# Reshaping a minibinder for a DUF2845 domain-containing protein

Our target is a DUF2845 domain-containing protein from Pseudomonadota.

Target sequence: MPRAVTERGWRRAGALAVLMMATAPTFAGATCLHGEETVFACRTVQGKRIEVCDAGRTLSYAFGRPGQRPEIVLRVPRAAASTWQWQGVGRYLSYAVNLPNGNTEYSVFWGMDRLSDGHEVEAGVHVSIDGRPAATVRCAPGAAIEQNIEGIDLRAAD

Starting minibinder: MIVDEDKLYTKEEAEEIVESIFEQAEEKGITVLSVQQIFDDTYATYYINLDDNGKPFRITFKYKLPQ

Predicted complex (target, then binder):
Amino acid sequence: MPRAVTERGWRRAGALAVLMMATAPTFAGATCLHGEETVFACRTVQGKRIEVCDAGRTLSYAFGRPGQRPEIVLRVPRAAASTWQWQGVGRYLSYAVNLPNGNTEYSVFWGMDRLSDGHEVEAGVHVSIDGRPAATVRCAPGAAIEQNIEGIDLRAAD
Amino acid sequence: MIVDEDKLYTKEEAEEIVESIFEQAEEKGITVLSVQQIFDDTYATYYINLDDNGKPFRITFKYKLPQ
Repeated sequence: MPRAVTERGWRRAGALAVLMMATAPTFAGATCLHGEETVFACRTVQGKRIEVCDAGRTLSYAFGRPGQRPEIVLRVPRAAASTWQWQGVGRYLSYAVNLPNGNTEYSVFWGMDRLSDGHEVEAGVHVSIDGRPAATVRCAPGAAIEQNIEGIDLRAAD
Repeated sequence: MIVDEDKLYTKEEAEEIVESIFEQAEEKGITVLSVQQIFDDTYATYYINLDDNGKPFRITFKYKLPQ
């Protein structure tokens, strides 16, 4: 696991070199390691954080309170992950990245109803077990969302 | 690949075990399907799902979080 150097505050030798300056590239709300791309990040209605990072050979999903150790971290090979990409038709525009863990799937989604008055974004994670819905955790309405799921180079989901 | 699933490891030992699992999987043609960590205040538990040519199996082990 090449992340031993990247624990918050201590994993980047130059992170505090100027005492008050972060040395990592700054994306809104993202905490992915240096060299990883943020695929998705949001604050949930319960005040927790959903984050998906792309490390090239692997993708990761983390869930937990911001600023604290995550409650869950999942990493999968890139080939095991999949994506849903809106096909340009229909009223509901949506994107998802799917990470499997045994009989469980984490589907991190971002979408909106193109015909609704406000074009409200709905985003979060759907958790399914044995192909059946088990939980949905939603991003807080109005909170900033980082999504780079659109166009991600992953195999297509069914 | 063999891990004593009843032993409590240090974080550093756990990281070495994960690296060893990846190395052995590559050598044996075994696919790593997922690596999950679940944390509480004291411990972290690894759940690693693998597939040995159509035969899925799981390795589980635990380490004590640094104080």

Every structure here is predicted, and every effect comes from comparing computed interfaces, with nothing measured.

## The binder's first strand

We begin with Q36R, which is predicted to bind worse than the starting sequence, our working design for now. Gln36, on the binder's first strand, rests against target Ile72 and hydrogen-bonds to target Asn101. With arginine there, the binder has no reliable placement on the target. Perhaps the longer, charged side chain is hard to accommodate, and we keep glutamine.

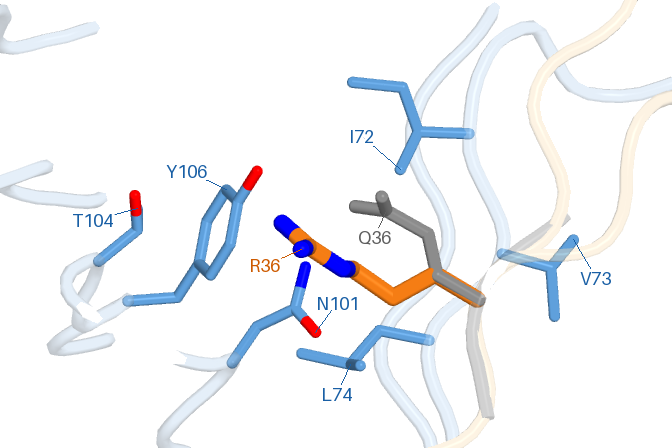
Q36R laid onto the earlier pose, with the old side chain gray, the new one orange, and target residues including Ile72, Leu74 and Asn101 blue. Only one of the repeated predictions is pictured each time, with dashes for its possible hydrogen bonds; the description keeps to bonds found in a majority of the models.

In round two we make V35Y, and the complex is expected to form less readily. Binder Val35 makes a backbone-to-backbone hydrogen bond with target Arg75, while the tyrosine variant cannot be positioned with confidence. Valine's branched side chain suits a strand, and a large ring may get in the way of this close pairing.

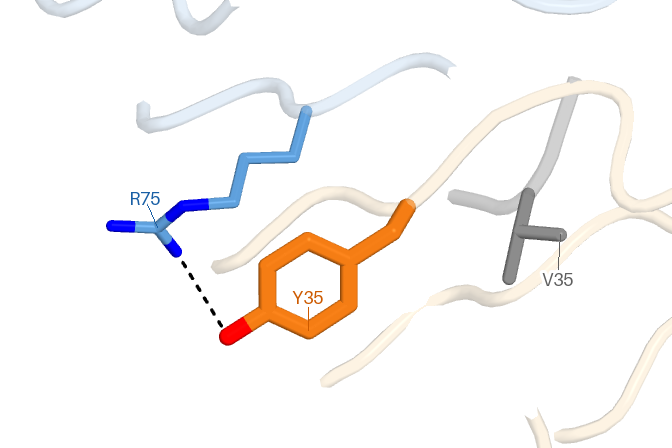
The V35Y replacement beside target Arg75.

Round three is S34D, and predicted affinity is compromised. Binder Ser34 sits against target Asn101 and hydrogen-bonds to it. Aspartate gives us no trustworthy complex to inspect, but we can suspect the chemistry: it cannot donate a hydrogen bond as serine does, and its charge is costly to pull out of water.

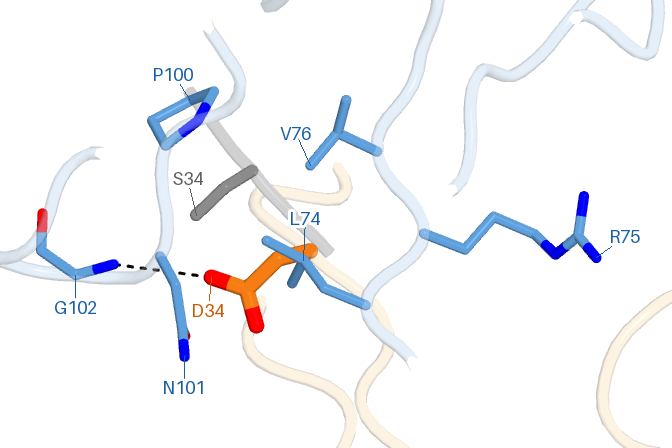
The S34D replacement with target residues including Pro100, Asn101 and Gly102.

## The helix and the start of the first strand

Round four brings F22E, which on its own appears to favor binding strongly in the prediction. Phe22, on the binder's helix, has no lasting contact with the target, whereas glutamate forms a salt bridge with target Arg75. The binder shifts, and its Val35 now lies against that same arginine. The charge pair plausibly holds the arginine where valine can meet it. We carry F22E into the working design.

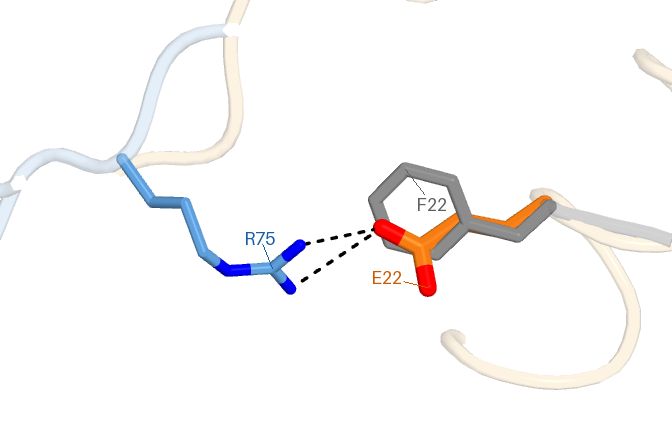
The F22E replacement and target Arg75.

Relative to this new working design, L33Y in round five makes the modelled interaction much weaker. Leu33, on the binder's first strand, only grazes target Val76, Pro77 and Ala80, yet with tyrosine no dependable binding arrangement emerges. Even a lightly touching position may have little room for a rigid ring.

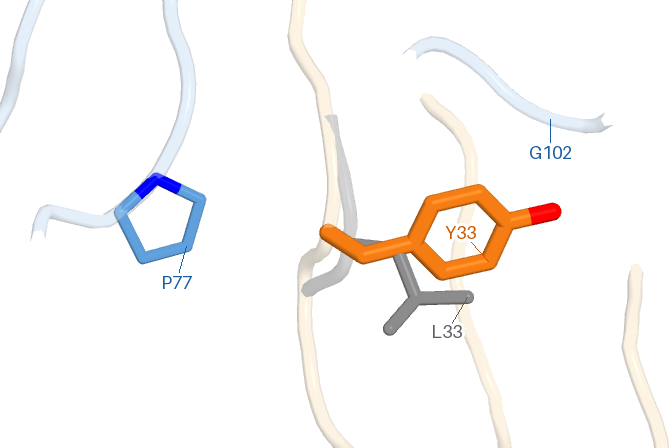
The L33Y replacement with target Pro77 and Gly102.

## The loops and the ends of the first strand

For L65F, in round six, the predicted outcome against the working design is a loss. Leu65, in the loop at the binder's tail, leans on target Arg69, and phenylalanine does too. Elsewhere, however, binder Gln36 loses a hydrogen bond that it makes to target Tyr106 in the working design. The ring may disturb the fit farther along the interface.

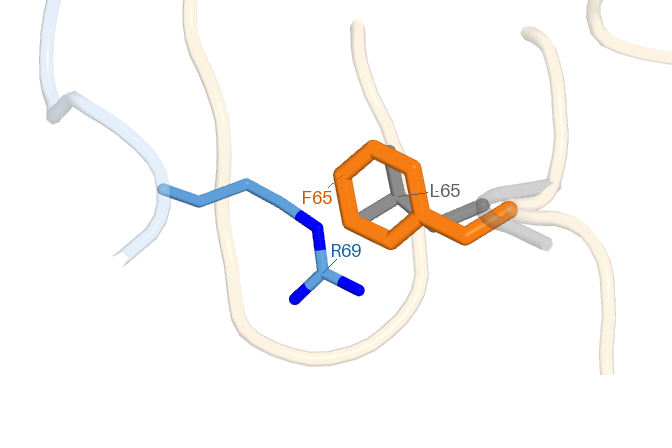
L65F beside target Arg69, with the old binder laid onto the new pose.

Round seven tries L33F, which is predicted to bind far worse than the working design. Leucine's light contacts around target Pro77 again give way to an uncertain placement. Since phenylalanine lacks tyrosine's hydroxyl and also fares badly, the aromatic ring they share is the likelier problem.

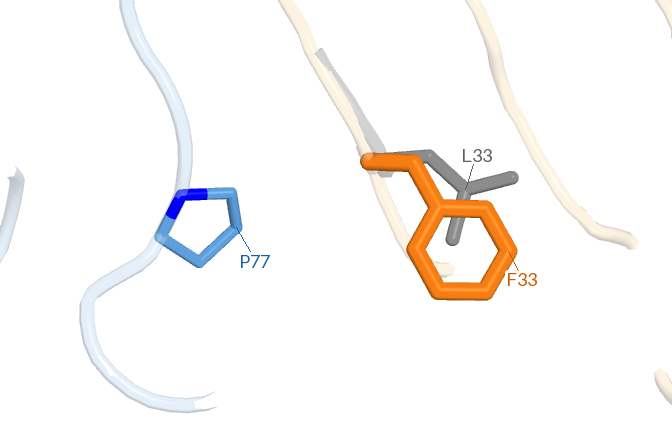
L33F near target Pro77, with the variant laid onto the earlier pose.

With L65Q, in round eight, the complex is expected to form much less readily. Glutamine still lies against target Arg69, as leucine does, but binder Phe39 loses its contact with that arginine. Both replacements at position 65 thus keep the local contact and lose another, which suggests that leucine's particular size and nonpolar shape support the surrounding fit.

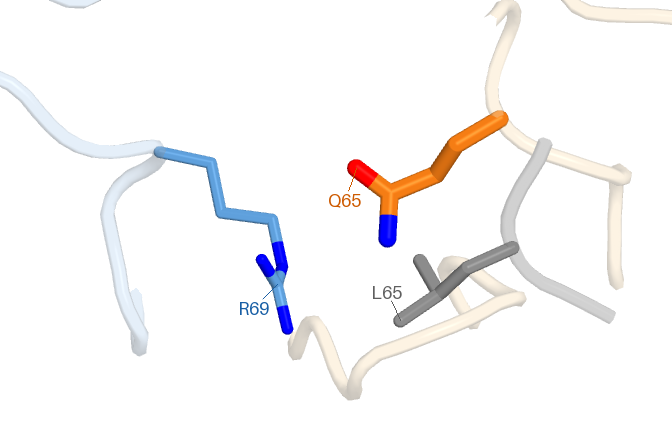
The L65Q replacement beside target Arg69.

Round nine is F39L, and computed affinity is severely compromised. Phe39, on the binder's first strand, nestles against target Arg69, Pro70 and Val73, while its backbone hydrogen-bonds to that of target Glu71. Leucine keeps only the backbone bond. The binder moves, and its Gln36 comes away from target Ile72. The smaller side chain apparently cannot cover the surface that the flat ring spans.

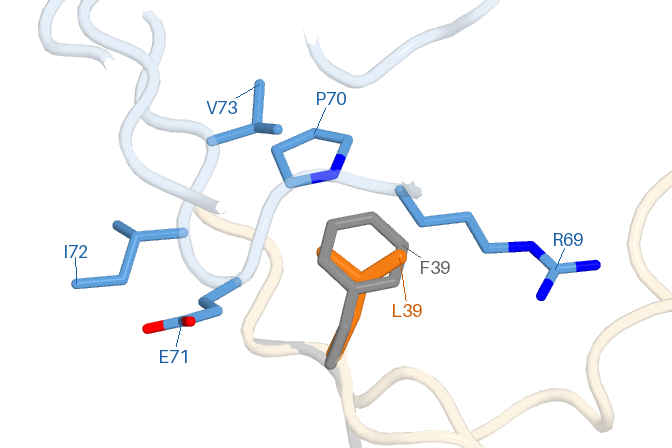
F39L with target Arg69 through Val73, the old binder laid onto the new pose.

Taken alone, D40K in round ten appears to favor binding in the model. Asp40, in the loop after the binder's first strand, makes no consistent target contact. Lysine just brushes target Arg69, and neighboring binder Phe39 gains packing against target Glu71. Exchanging a negative charge for a positive one may suit the approach to that glutamate, although no salt bridge appears. D40K joins F22E in the working design.

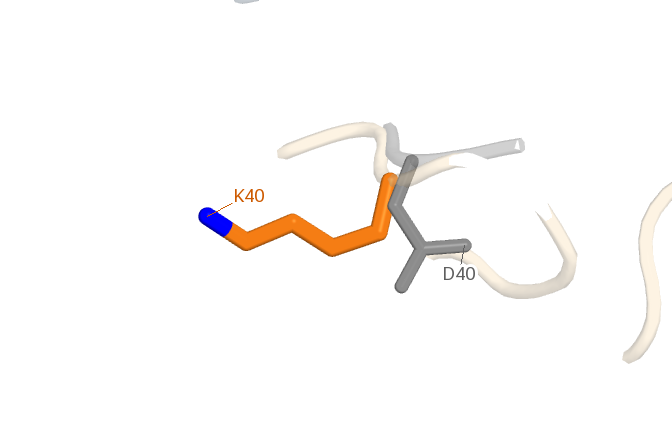
The D40K replacement, with no target residue close enough to be drawn.

In round eleven, P66K makes the predicted interaction weaker than that of the updated working design. Pro66, in the binder's tail, lightly touches target Arg69, and lysine holds no stable contact. Proline's rigidity may help to position the tail, or a positive charge at this spot may be unwelcome near the arginine.

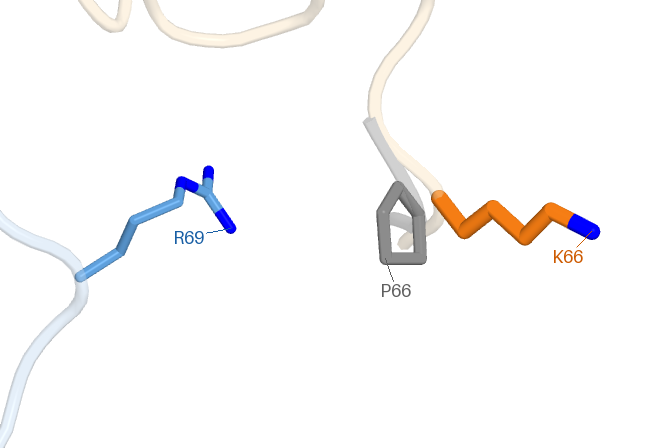
The P66K replacement and target Arg69.

The computed outcome for F39W, in round twelve, is a large loss against the working design. Tryptophan keeps the backbone bond to target Glu71 and still meets target Arg69, Pro70 and Val73, but its packing moves from Glu71 to Ile72. Farther away, target Arg75 loses both its salt bridge with binder Glu22 and its packing with binder Val35. With leucine seemingly too small and tryptophan too large, phenylalanine looks like the best fit of the three.

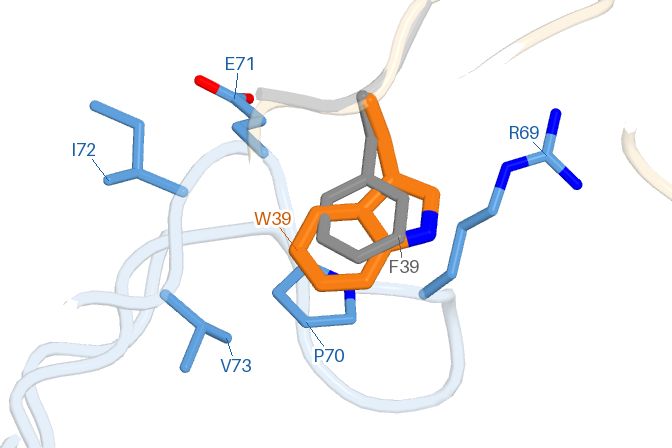
F39W with target Arg69 through Val73, the old binder laid onto the new pose.

## The middle of the first strand

Round thirteen tries Q36A, which is predicted to bind better than the working design. At this stage binder Gln36 touches target Ile72, Leu74 and Asn101, and hydrogen-bonds to target Asn101 and Tyr106. Alanine retains only the contact with Leu74, so the contacts alone do not explain the gain. A small nonpolar group may let the strands settle together without burying a polar amide, which would also fit the earlier setback with arginine. We carry Q36A forward alongside F22E and D40K.

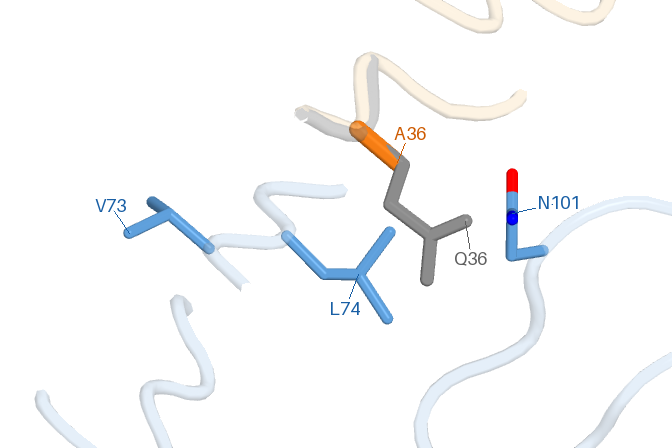
Q36A with target Val73, Leu74 and Asn101, the old binder laid onto the new pose.

## The helix and the third strand

In round fourteen we make E23R, and the complex is expected to form about as readily as with the working design. Neither glutamate nor arginine at this position on the binder's helix engages the target steadily. The pose changes, but the charge reversal brings no clear benefit, so Glu23 stays.

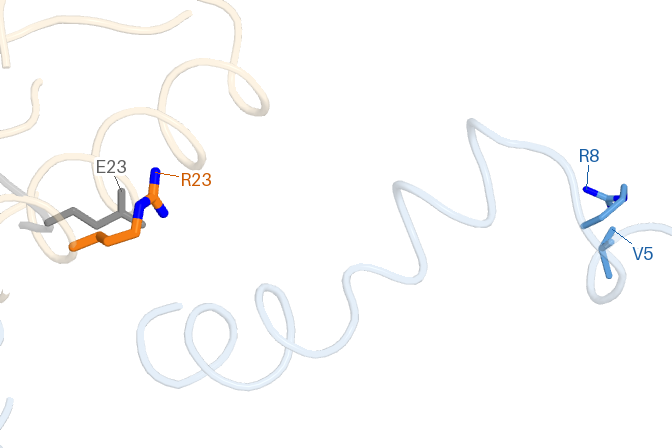
The E23R replacement with target Val5 and Arg8.

Round fifteen is E27Y, and predicted affinity is essentially unaltered. Glu27, farther along the binder's helix, has no regular partner on the target, and tyrosine finds none despite a shift in pose. An added ring seems to offer little without a surface to rest on, and we leave it out.

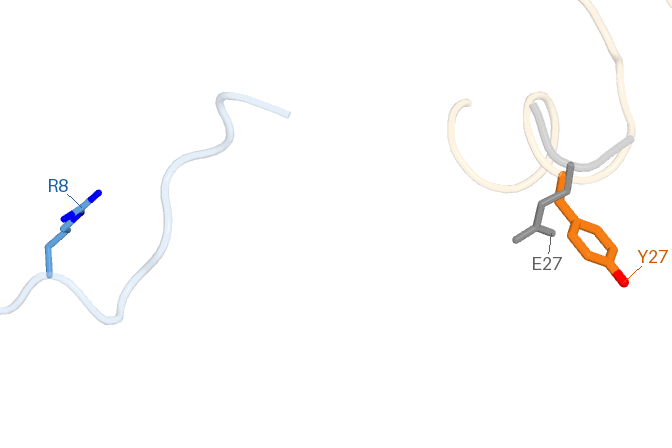
The E27Y replacement with target Arg8.

By itself, T60Y in round sixteen appears to disfavor binding strongly in the prediction. Position 60 lies on the binder's third strand, and neither threonine nor tyrosine keeps a contact with the target, although the binder repositions. The contacts leave this result unexplained; an indirect effect on the binder's own sheet is one possibility.

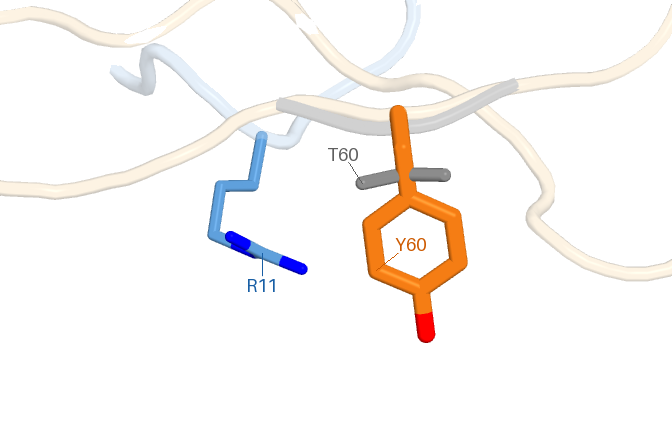
T60Y with target Arg11, the old binder laid onto the new pose.

Relative to the working design, E22K in round seventeen makes the modelled interaction much weaker. The salt bridge from binder Glu22 to target Arg75 disappears, lysine finds no lasting partner, and binder Val35 loses its packing on the arginine. These are the very contacts gained in round four, which supports the inference that negative charge matters here.

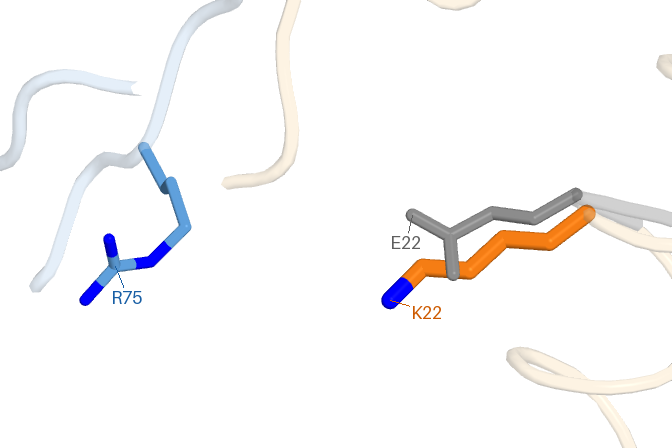
The E22K replacement and target Arg75.

For E19L, in round eighteen, the predicted outcome against the working design is a wash. Neither glutamate nor leucine at this position on the binder's helix stays in touch with the target. The extra nonpolar surface presumably goes unused, and we retain Glu19.

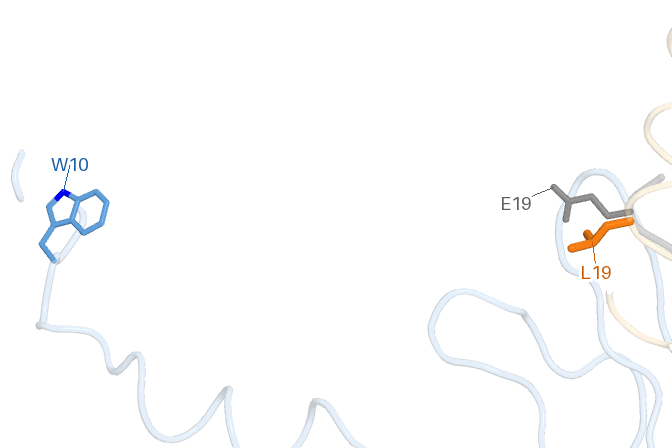
The E19L replacement with target Trp10.

Round nineteen tries E27Q, which is predicted to bind about as well as the working design. Glutamine removes the charge while keeping nearly the same shape, and like binder Glu27 it has no persistent target contact. Together with the tyrosine result, this suggests a tolerant position, and we keep glutamate.

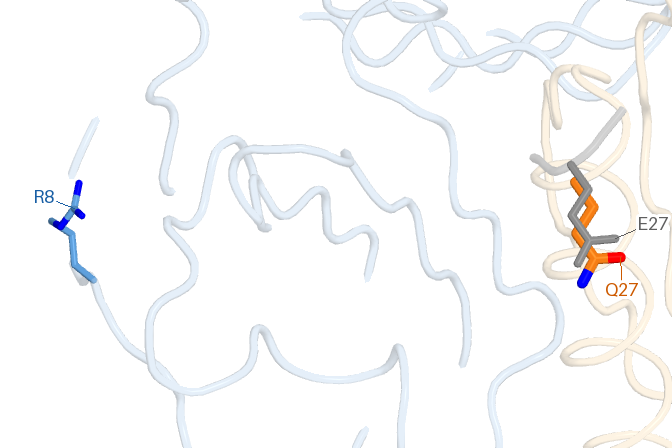
The E27Q replacement with target Arg8.

## The interface as a whole

Our best design is the one from round thirteen. It carries F22E, Q36A and D40K, is predicted to bind far better than the start, and has a confidently modelled interface.

Final sequence: MIVDEDKLYTKEEAEEIVESIEEQAEEKGITVLSVAQIFKDTYATYYINLDDNGKPFRITFKYKLPQ

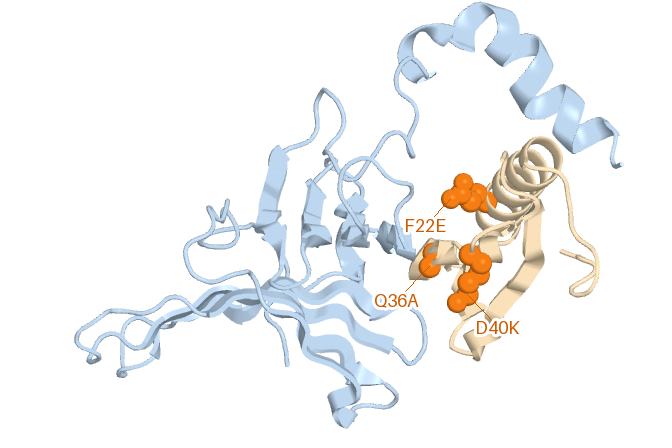
The whole final complex, with the target pale blue, the binder pale orange, and side chains that differ from the start as orange spheres.

So what does this target want? The predictions favor a binder strand paired with the target's own, with the backbones of binder Val35, Gln37 and Phe39 bonded to target Arg75, Val73 and Glu71, respectively. Along that strand they favor valine at 35, a small alanine at 36 against target Leu74, and phenylalanine at 39 across target Arg69, Pro70, Glu71 and Val73. Binder Ile38 adds nonpolar contact with target Ile72, and binder Ser34 and Asn49 offer neutral polar groups to target Asn101, although positions 37, 38 and 49 are untested.

Around the strand, the clearest preference is for a negative charge at binder position 22, facing target Arg75. Near target Arg69, the predictions favor the binder's Leu65 for packing, Pro66, which makes a backbone hydrogen bond to that arginine in the final model, and lysine over aspartate at 40.

They argue against aromatic rings at binder positions 33, 35, 60 and 65, aspartate at 34, arginine at 36, glutamine at 65, lysine at 22 or 66, and either leucine or tryptophan at 39. Helix positions 19, 23 and 27 tolerate the replacements tried, with no clear change in predicted binding.